The target was a bacterial ACT domain-containing protein: MAASIYSVDYYYTTVEDQPGMGCSFLKTLASEEVNLLAFNAFPVGRDRTQLVIYPLNATWLGDLARNEGLRLVGPHHAFIVHGDDQLGALLDIHQRLCDAKINISSSNGMTDGRGGYRYIMHVHPEEYERALEILDVDQDLKSLADYHLDIRRRFVARG

The starting antibody Fv, with its heavy (HC) and light (LC) chains each numbered sequentially: VH: EVQLVQSGAEVKKPGSSVKVSCKASGGSFSDLDLSWVRQAPGQGLEWMGVIILSYDKINYAQKFQGRVTITADESTSTAYMELSSLRSEDTAVYYCARRAEDSSFLKYWGQGTLVTVSS VL: NFMLTQPHSVSESPGKTVTISCTRSSGFIGLTFVQWYQQRPGSAPTTVIYEDDKRPSGVPDRFSGSIDSSSNSASLTISGLKTEDEADYYCQSSDIIKKVRVFGGGTKLTVL

The predicted pose of the binder on its target:
């Protein structure tokens, strides 16, 4: 069973526990028509929430944040695994990283709604280049192929 | 090293227009994110607008909408700000300022251009 | 647009510490980065703090910045004041919806 593994970038921001702050952040993303691969929110300590944004176009989001002064930290690198075999491909990937002594710092998985899965996997930044080599990731070829169909469906003028 | 050199001081009559130039060097012009900021005598900094070449975007502060035009000429690596229908309140030093490549702050500033509007 | 309110002037003796506030009138100060600019008479502004609390190369570590989300404000703190710190200081934030930059009114620092 073959899985497609590709590199993705993400950004995060930490928002304070103030009513409306998370809503204001999401409103900002919506007003800029930012297309996302994934979006996560995690509590951090008692009074804060970390928002993690995985954009389709990481370069554009980074430029937008710099142009508009949006408080984003990044880009940071992660992996998306997309495949039809739910456990076999994931076990292979985990075994290859384990054999190379590369720790997966966090991961999330979700069905793609078509009998396959999508799995987001993070490693420590200092391990990222080694992980690319171990997993034999060709970011440019695989990333473009996987995202091309999604981008066409969501044809949106960038502004 | 990034440098911004502006055109010289100008004296204008009310109702006329002024066009201030800002020649950029030392960086990629196609990545230019350049703001115009003015400062009236004894007053604070006032942001007027921005041109972002890589995205073909221009934004203006609402106060100046309709009177300000920001343009750029890649062949000469020069940006321009034109302010029309001048009033005495437009007397100010006009700065161009380029955003840092890896952050949102205005890192590089021109020397400023004094525009005096008097009858 | 929102406004950024700074004290009009502050003064303090050499060697002491001064704090300049920058309060945002609407929206959330913590959703955008705050920059601080220093301007001496007759000169263009220069950056002393960017991204809330970072210093550009060449800016001494006695300059520091902070954000207080509860008061919706940013602060510039200058410790060990020197006479060369006498200048005008501007905070700057952004209105992401209107896609504009907003400067504070400016604070004149006098070192007595």
């Amino acid at each position: 069973m073959a899985a497609s593994i590709y590199s993705v970038d993400y950004y995060y921001t930490t928002v304070e526990d103030q009513p409306g702050m998370g809503c204001s952040f999401l409103k900002t993303l919506a007003s800029e028509e930012v297309n996302l691969l994934a979006f996560n929110a995690f509590p951090v300590g008692r009074d804060r929430t970390q928002l993690v944004i995985y954009p389709l176009n990481a370069t554009w989001l980074g430029d937008l944040a710099r142009n508009e002064g949006l408080r984003l930290v990044g880009p940071h690198h992660a992996f998306i695994v997309h495949g039809d075999d739910q456990l076999g491909a994931l076990l292979d990937i985990h075994q290859r990283l384990c054999d190379a002594k590369i720790n997966i710092s966090s991961s999330n998985g979700m069905t793609d709604g078509r009998g396959g899965y999508r799995y987001i996997m993070h490693v420590h930044p200092e391990e990222y280049e080694r992980a690319l080599e171990i997993l034999d990731v060709d970011q440019d070829l695989k990333s473009l192929a996987d995202y091309h169909l999604d981008i066409r469906r969501r044809f949106v003028a960038r502004g | 090293e990034v440098q911004l050199v502006q055109s010289g001081a100008e004296v204008k009559k009310p109702g006329s227009s002024v066009k201030v130039s800002c020649k950029a060097s030392g960086g990629s012009f196609s990545d230019l994110d350049l703001s115009w900021v003015r400062q009236a005598p004894g007053q604070g900094l006032e942001w007027m607008g921005v041109i972002i070449l890589s995205y073909d975007k221009i934004n203006y502060a609402q106060k100046f909408q309709g009177r300000v035009t920001i343009t750029a000429d890649e062949s000469t690596s020069t940006a321009y700000m034109e302010l029309s229908s001048l009033r005495s309140e437009d007397t100010a030093v006009y700065y161009c300022a380029r955003r840092a490549e890896d952050s949102s702050f205005l890192k590089y500033w021109g020397q400023g251009t004094l525009v005096t509007v008097s009858s | 647009n929102f406004m950024l309110t700074q004290p009009h002037s502050v003064s303090e003796s050499p060697g002491k510490t001064v704090t300049i506030s920058c309060t945002r009138s609407s929206g959330f100060i913590g959703l955008t980065f705050v920059q601080w600019y220093q301007q001496r008479p007759g000169s263009a502004p220069t950056t002393v703090i960017y991204e809330d609390d970072k210093r550009p190369s060449g800016v001494p570590d006695r300059f520091s910045g902070s954000i207080d989300s509860s008061s919706n404000s940013a602060s510039l703190t200058i410790s060990g004041l020197k006479t060369e710190d006498e200048a005008d200081y501007y905070c700057q934030s952004s209105d992401i919806i209107k896609k504009v930059r907003v400067f504070g009114g400016g604070t004149k620092l006098t070192v007595l």

All structures and effects came from computation, and none was measured in an experiment.

## Step 1: HC Ser103Leu

HC Ser103, in CDR-H3, only grazed target Arg66. With leucine in its place, the variant scored below the starting sequence, which remained the working design. Leucine was just as marginal a contact, and LC Arg101 gained a hydrogen bond to the backbone of target Asn67. These contacts did not explain the decline.

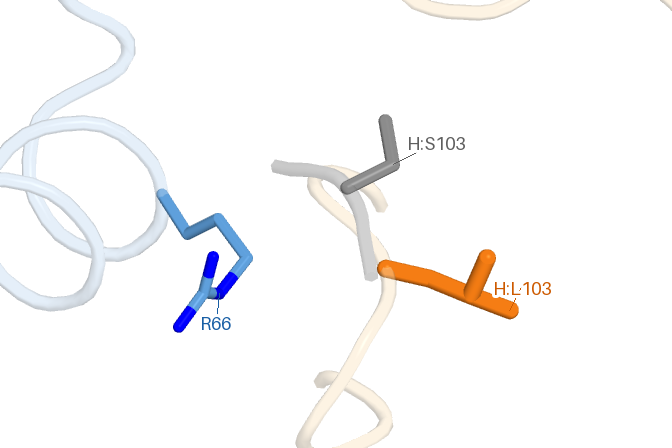
HC Ser103Leu beside target Arg66, with the old side chain gray, the new one orange and target residues blue. The close-ups each come from a single predicted structure, whose polar contacts are dashed; the text goes by what most predictions agree on, which may be fewer bonds.

## Step 2: HC Lys57His, HC Ser103Asp and LC Leu31Trp

HC Lys57 in CDR-H2 had no stable contact, and HC Ser103 brushed target Arg66. LC Leu31 in CDR-L1 lay against the helical target residues Met21, Ser24 and Phe25 and shared a backbone hydrogen bond with target Arg71. Together, the mutations were predicted to impair binding severely. No reliable complex emerged, so neither the bulky tryptophan nor the altered charges could be singled out.

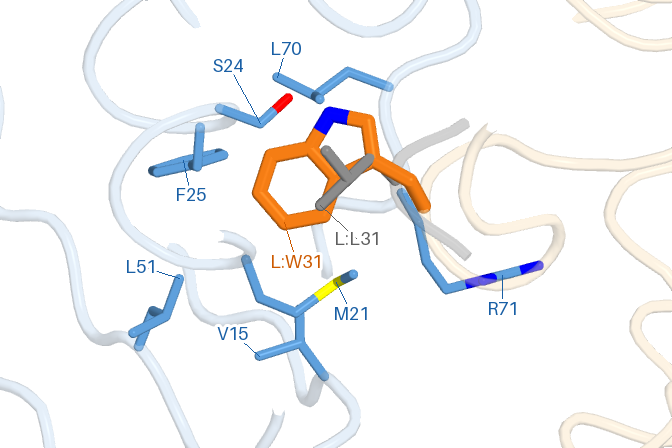
LC Leu31Trp among target Met21, Ser24, Phe25 and Arg71.

## Step 3: LC Leu31Tyr

Tyrosine replaced the same leucine against target Met21, Ser24 and Phe25. This mutation was predicted to be harmless. The ring kept those contacts, reached target Val15 and hydrogen-bonded to the Met21 backbone. The site apparently had room for an aromatic residue, but extra contacts brought no advantage, and leucine stayed.

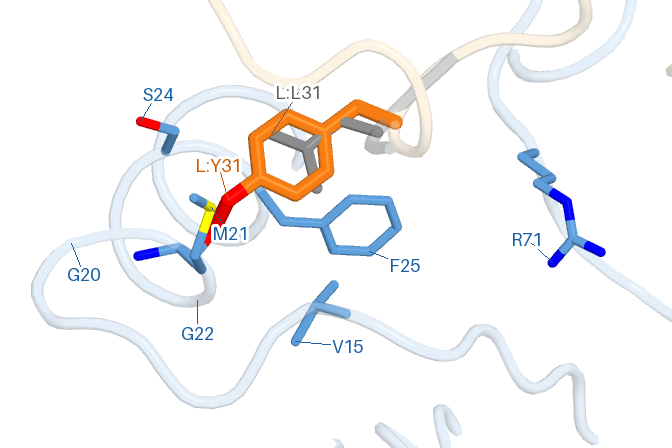
LC Leu31Tyr with target Val15, Met21, Ser24 and Phe25.

## Step 4: LC Lys99Val

LC Lys99, in CDR-L3, formed a salt bridge with target Glu32 and rested against target Glu68. Valine underperformed badly in silico, and the antibody could no longer be placed with confidence. A short, nonpolar side chain was probably a poor substitute for a long, positive one beside these glutamates.

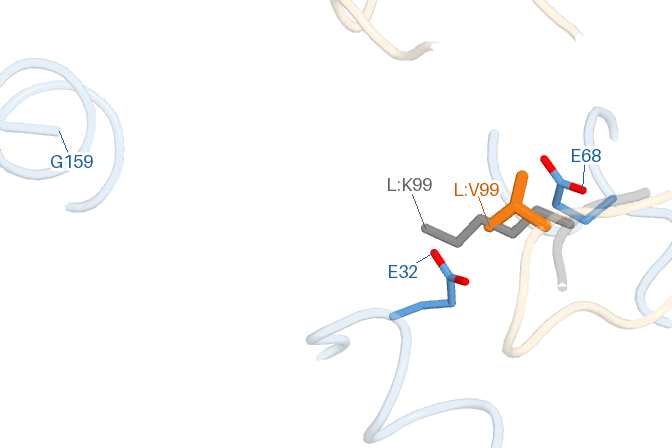
LC Lys99Val near target Glu32 and Glu68.

## Step 5: HC Ser103Thr

Threonine added a methyl group where HC Ser103 skimmed target Arg66. The variant scored level with the working design and was not kept. The contact stayed faint. Threonine, small and polar, was perhaps easier to accommodate than leucine.

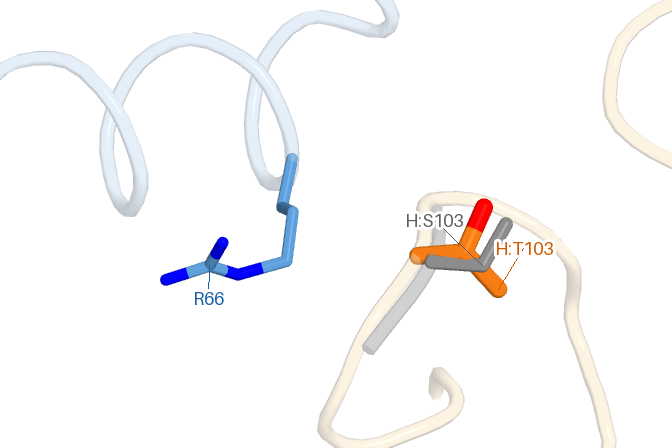
HC Ser103Thr beside target Arg66.

## Step 6: LC Phe33Leu, Asp52Ser and Arg101Lys

LC Phe33 in CDR-L1 covered target Leu70 and Arg71 and shared a backbone hydrogen bond with target Gly69. LC Asp52 in CDR-L2 formed a salt bridge with that arginine, while LC Arg101 in CDR-L3 brushed target Arg66 and Asn67. The combination was predicted to be harmless and was not carried forward.

Leucine preserved the phenylalanine's contacts, serine lost the salt bridge, and lysine hydrogen-bonded to the target Asn67 backbone. The effects may have been individually small or may have cancelled.

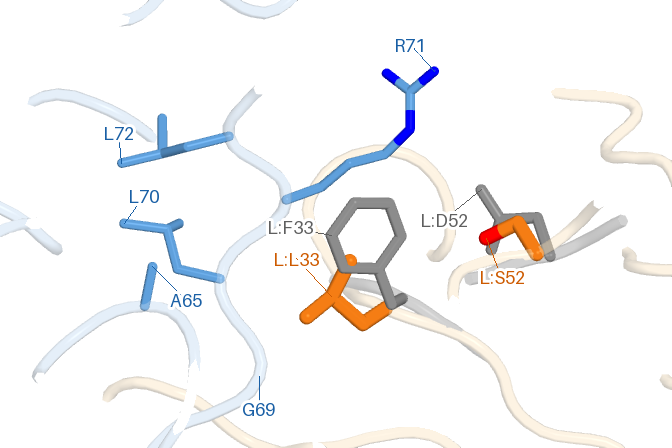
LC Phe33Leu and Asp52Ser near target Gly69, Leu70 and Arg71.

## Step 7: LC Asp52Ser

LC Asp52, the salt-bridge partner of target Arg71, was next changed alone. Predicted binding was essentially unchanged, and aspartate stayed. Serine hardly reached the arginine, and HC contacts shifted around target Arg66 and Asn67. The bridge seemed dispensable, perhaps because its attraction only just repaid the cost of stripping water from the charges.

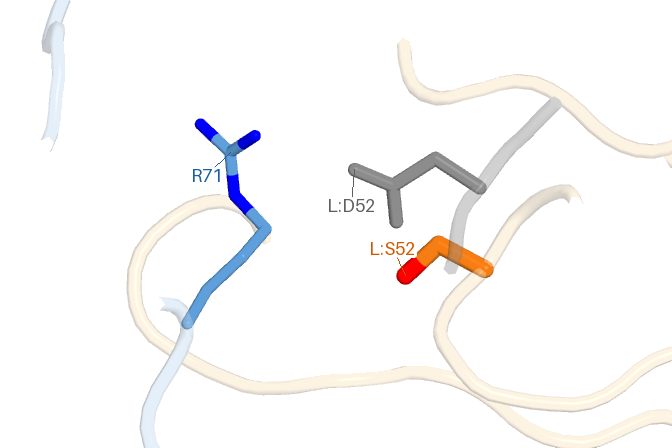
LC Asp52Ser beside target Arg71.

## Step 8: HC Ser104Asp

HC Ser104, in CDR-H3, sat against target Arg66. The aspartate variant scored far below the working design and gave no trustworthy binding arrangement. Although aspartate can pair with arginine, a larger, charged group may not have fitted this close to the target helix.

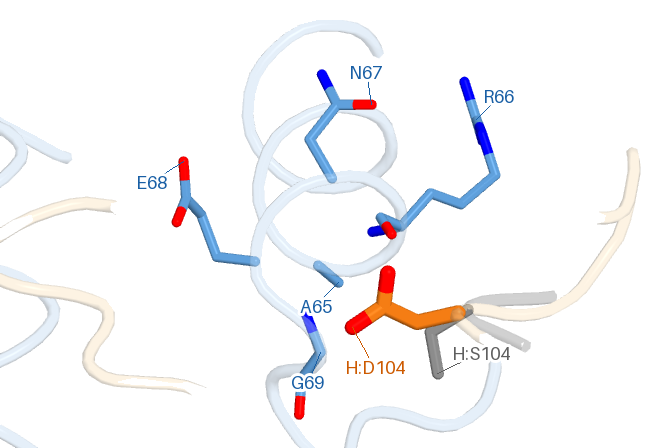
HC Ser104Asp near target Arg66, Asn67 and Glu68.

## Step 9: HC Ala100Ser

HC Ala100, also in CDR-H3, had no lasting contact with the target. Serine performed about equally in silico and was not adopted. It found no partner either, which probably explained why the added hydroxyl mattered little.

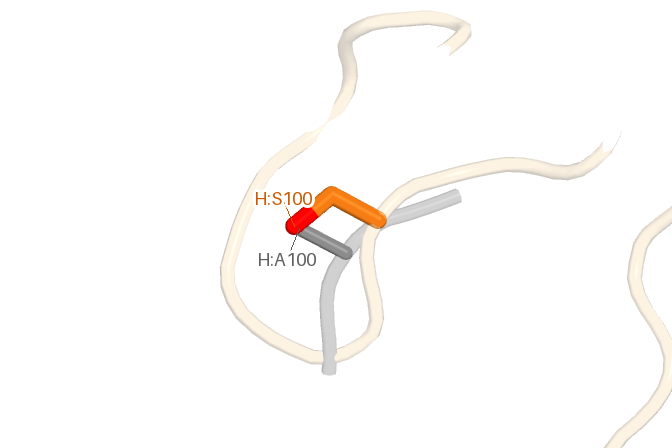
HC Ala100Ser, with no target residue close enough to draw.

## Step 10: LC Gly30Ser

LC Gly30, in CDR-L1, lightly touched target Met21 and Arg71. Adding a serine side chain was predicted to be harmless. A backbone hydrogen bond to Arg71 appeared without evident benefit, and the working design kept glycine.

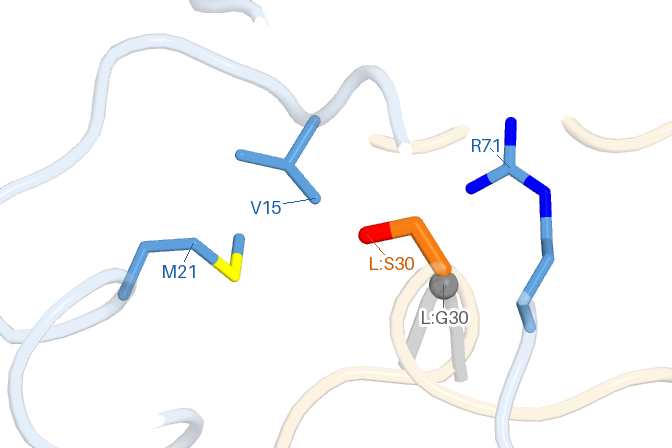
LC Gly30Ser with target Val15, Met21 and Arg71.

## Step 11: LC Phe28His

LC Phe28, in CDR-L1, spread over target Gln18, Gly20, Met21 and Ser24, where a loop entered a helix. Histidine scored on a par with it and was not retained. The smaller, more polar ring contacted only Met21, suggesting that the broader coverage contributed little.

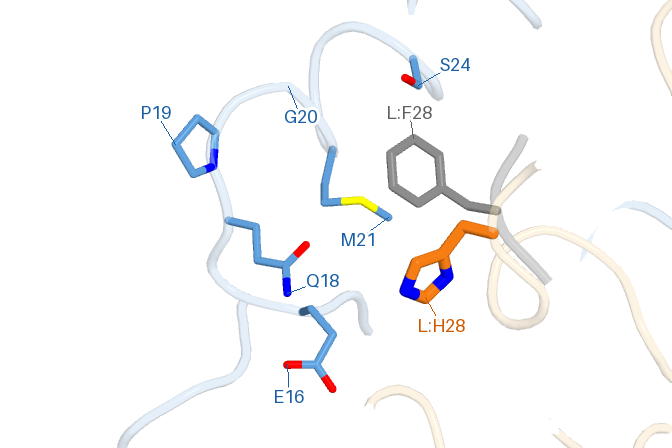
LC Phe28His against target Gln18, Gly20, Met21 and Ser24.

## Step 12: HC Asp33Asn

HC Asp33, in CDR-H1, made only glancing contact with target Asn67. Its neutral counterpart was predicted to improve binding and entered the working design. The new asparagine hydrogen-bonded to Asn67. An amide can both donate and accept hydrogen bonds, which probably made it a more adaptable partner than the carboxylate.

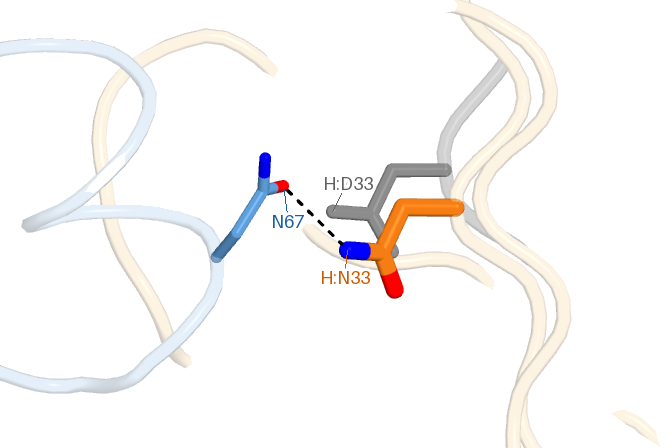
HC Asp33Asn beside target Asn67.

## Step 13: LC Leu31Glu

In the updated working design, LC Leu31 touched target Met21 and Ser24 and held its backbone bond to target Arg71. Glutamate was predicted to be harmful and was discarded. It hydrogen-bonded to Ser24 but lost both the packing and the backbone bond. Given that tyrosine was tolerated, this site seemed to prefer a substantial nonpolar surface.

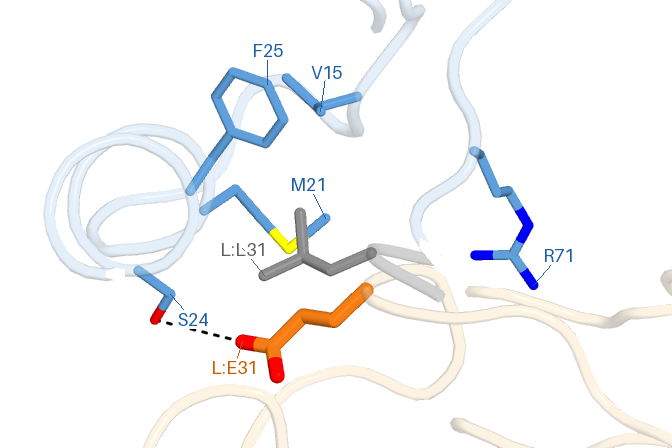
LC Leu31Glu among target Met21, Ser24, Phe25 and Arg71.

## Step 14: LC Thr32Glu

LC Thr32, in CDR-L1, rested on target Gly69 and made a backbone hydrogen bond to target Arg71. The glutamate variant underperformed in silico and was dropped. Both interactions gave way to faint contact with target Thr28 and Gly69. A carboxylate was probably ill-suited to packing against this loop.

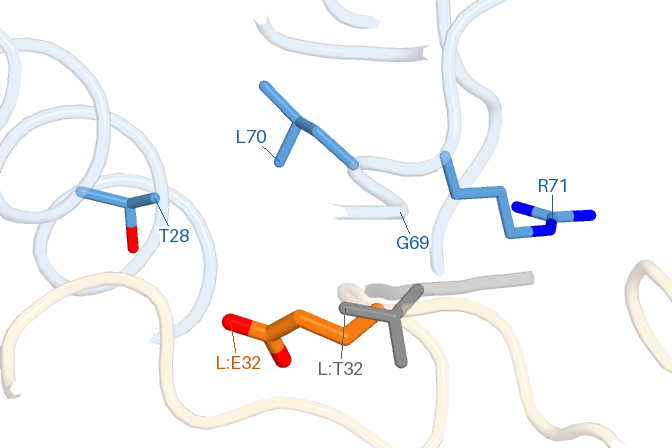
LC Thr32Glu near target Thr28, Gly69 and Arg71.

## Step 15: LC Thr32Tyr

The same threonine, in contact with target Gly69 and Arg71, was changed to tyrosine. This variant outperformed the working design in silico and replaced it. Tyrosine lay against target Gly69 and Leu70, and covering the nonpolar leucine plausibly supplied the gain.

Contacts also moved elsewhere. HC Tyr55 reached target Asn67, HC Lys57 formed a salt bridge with target Glu68, and LC Lys99 lost its contacts with target Glu32 and Glu68. One lysine may have compensated for the other.

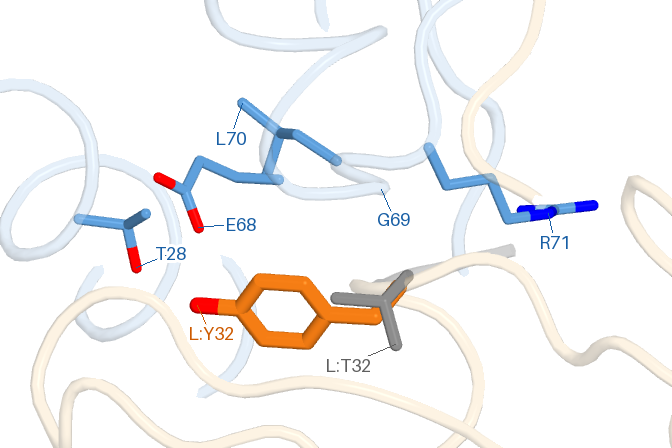
LC Thr32Tyr with target Thr28, Glu68, Gly69 and Leu70.

## Step 16: LC Phe33Glu

LC Phe33 still covered target Leu70 and Arg71 and bonded to the target Gly69 backbone. Glutamate scored about the same, so phenylalanine remained. The new residue lost Leu70 but kept the Arg71 contact and the backbone bond. Leucine had also preserved that bond, suggesting that the main chain mattered more here than the side chain.

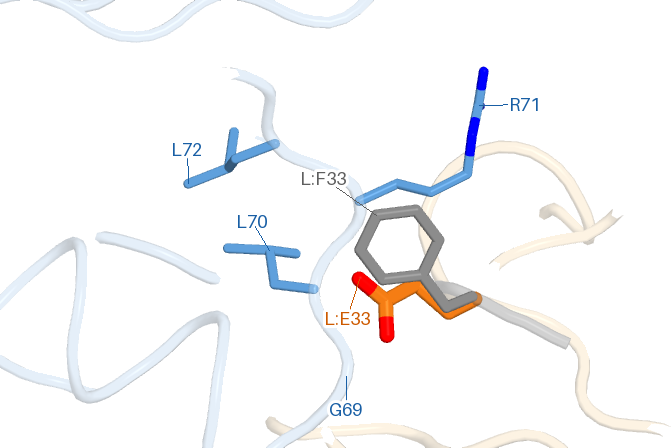
LC Phe33Glu along target Gly69, Leu70 and Arg71.

## Step 17: HC Asn33Asp, Lys57Arg and Lys107Gly

HC Asn33 hydrogen-bonded to target Asn67, HC Lys57 was now modelled in salt bridges with target Glu32 and Glu68, and HC Lys107 in CDR-H3 had no stable contact. The combined mutations, including the return to aspartate, were predicted to be helpful and were all kept.

Aspartate touched Asn67 without the hydrogen bond, arginine bridged only to Glu32, and glycine made no steady contact. These contacts did not explain the gain. Arginine's broader charged group or a change in loop flexibility could have contributed, but no mutation was isolated.

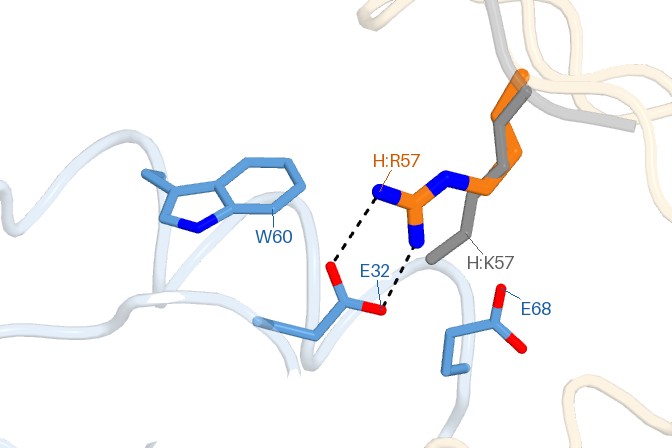
HC Lys57Arg near target Glu32, Trp60 and Glu68.

## The final design and the target's preferences

The best design came from step 17 and scored far above the start, differing from it by HC Lys57Arg, HC Lys107Gly and LC Thr32Tyr: VH: EVQLVQSGAEVKKPGSSVKVSCKASGGSFSDLDLSWVRQAPGQGLEWMGVIILSYDRINYAQKFQGRVTITADESTSTAYMELSSLRSEDTAVYYCARRAEDSSFLGYWGQGTLVTVSS VL: NFMLTQPHSVSESPGKTVTISCTRSSGFIGLYFVQWYQQRPGSAPTTVIYEDDKRPSGVPDRFSGSIDSSSNSASLTISGLKTEDEADYYCQSSDIIKKVRVFGGGTKLTVL

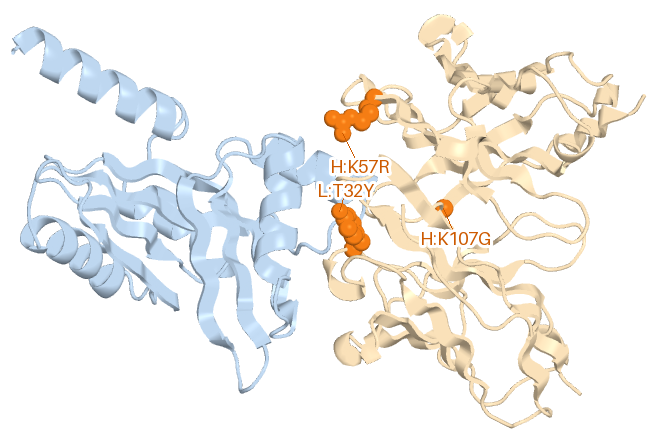
The final complex, with the target pale blue, the binder pale orange and side chains that differ from the start as orange spheres.

The predictions favored nonpolar or aromatic packing from CDR-L1: leucine or tyrosine at LC 31 against the target helix around Ser24 and Phe25, and tyrosine at LC 32 against target Leu70. LC 33 seemed mainly to need its backbone bond to target Gly69, and LC 28, 30 and 52 tolerated the substitutions tried.

They also favored positive side chains near target Glu32 and Glu68, supplied by LC Lys99, LC Arg101 and HC Arg57, although only LC Lys99 was tested alone. Asparagine at HC 33 was predicted to help beside target Asn67, yet the best design did without it. HC Tyr55 on target Trp60 and LC Ile96 on target Leu64 and Leu70 added packing that was never varied.

The substitutions to avoid, by these predictions, were glutamate at LC 31 or 32, valine at LC 99, and leucine at HC 103 or aspartate at HC 104, where small, neutral, polar side chains fared better beside target Arg66.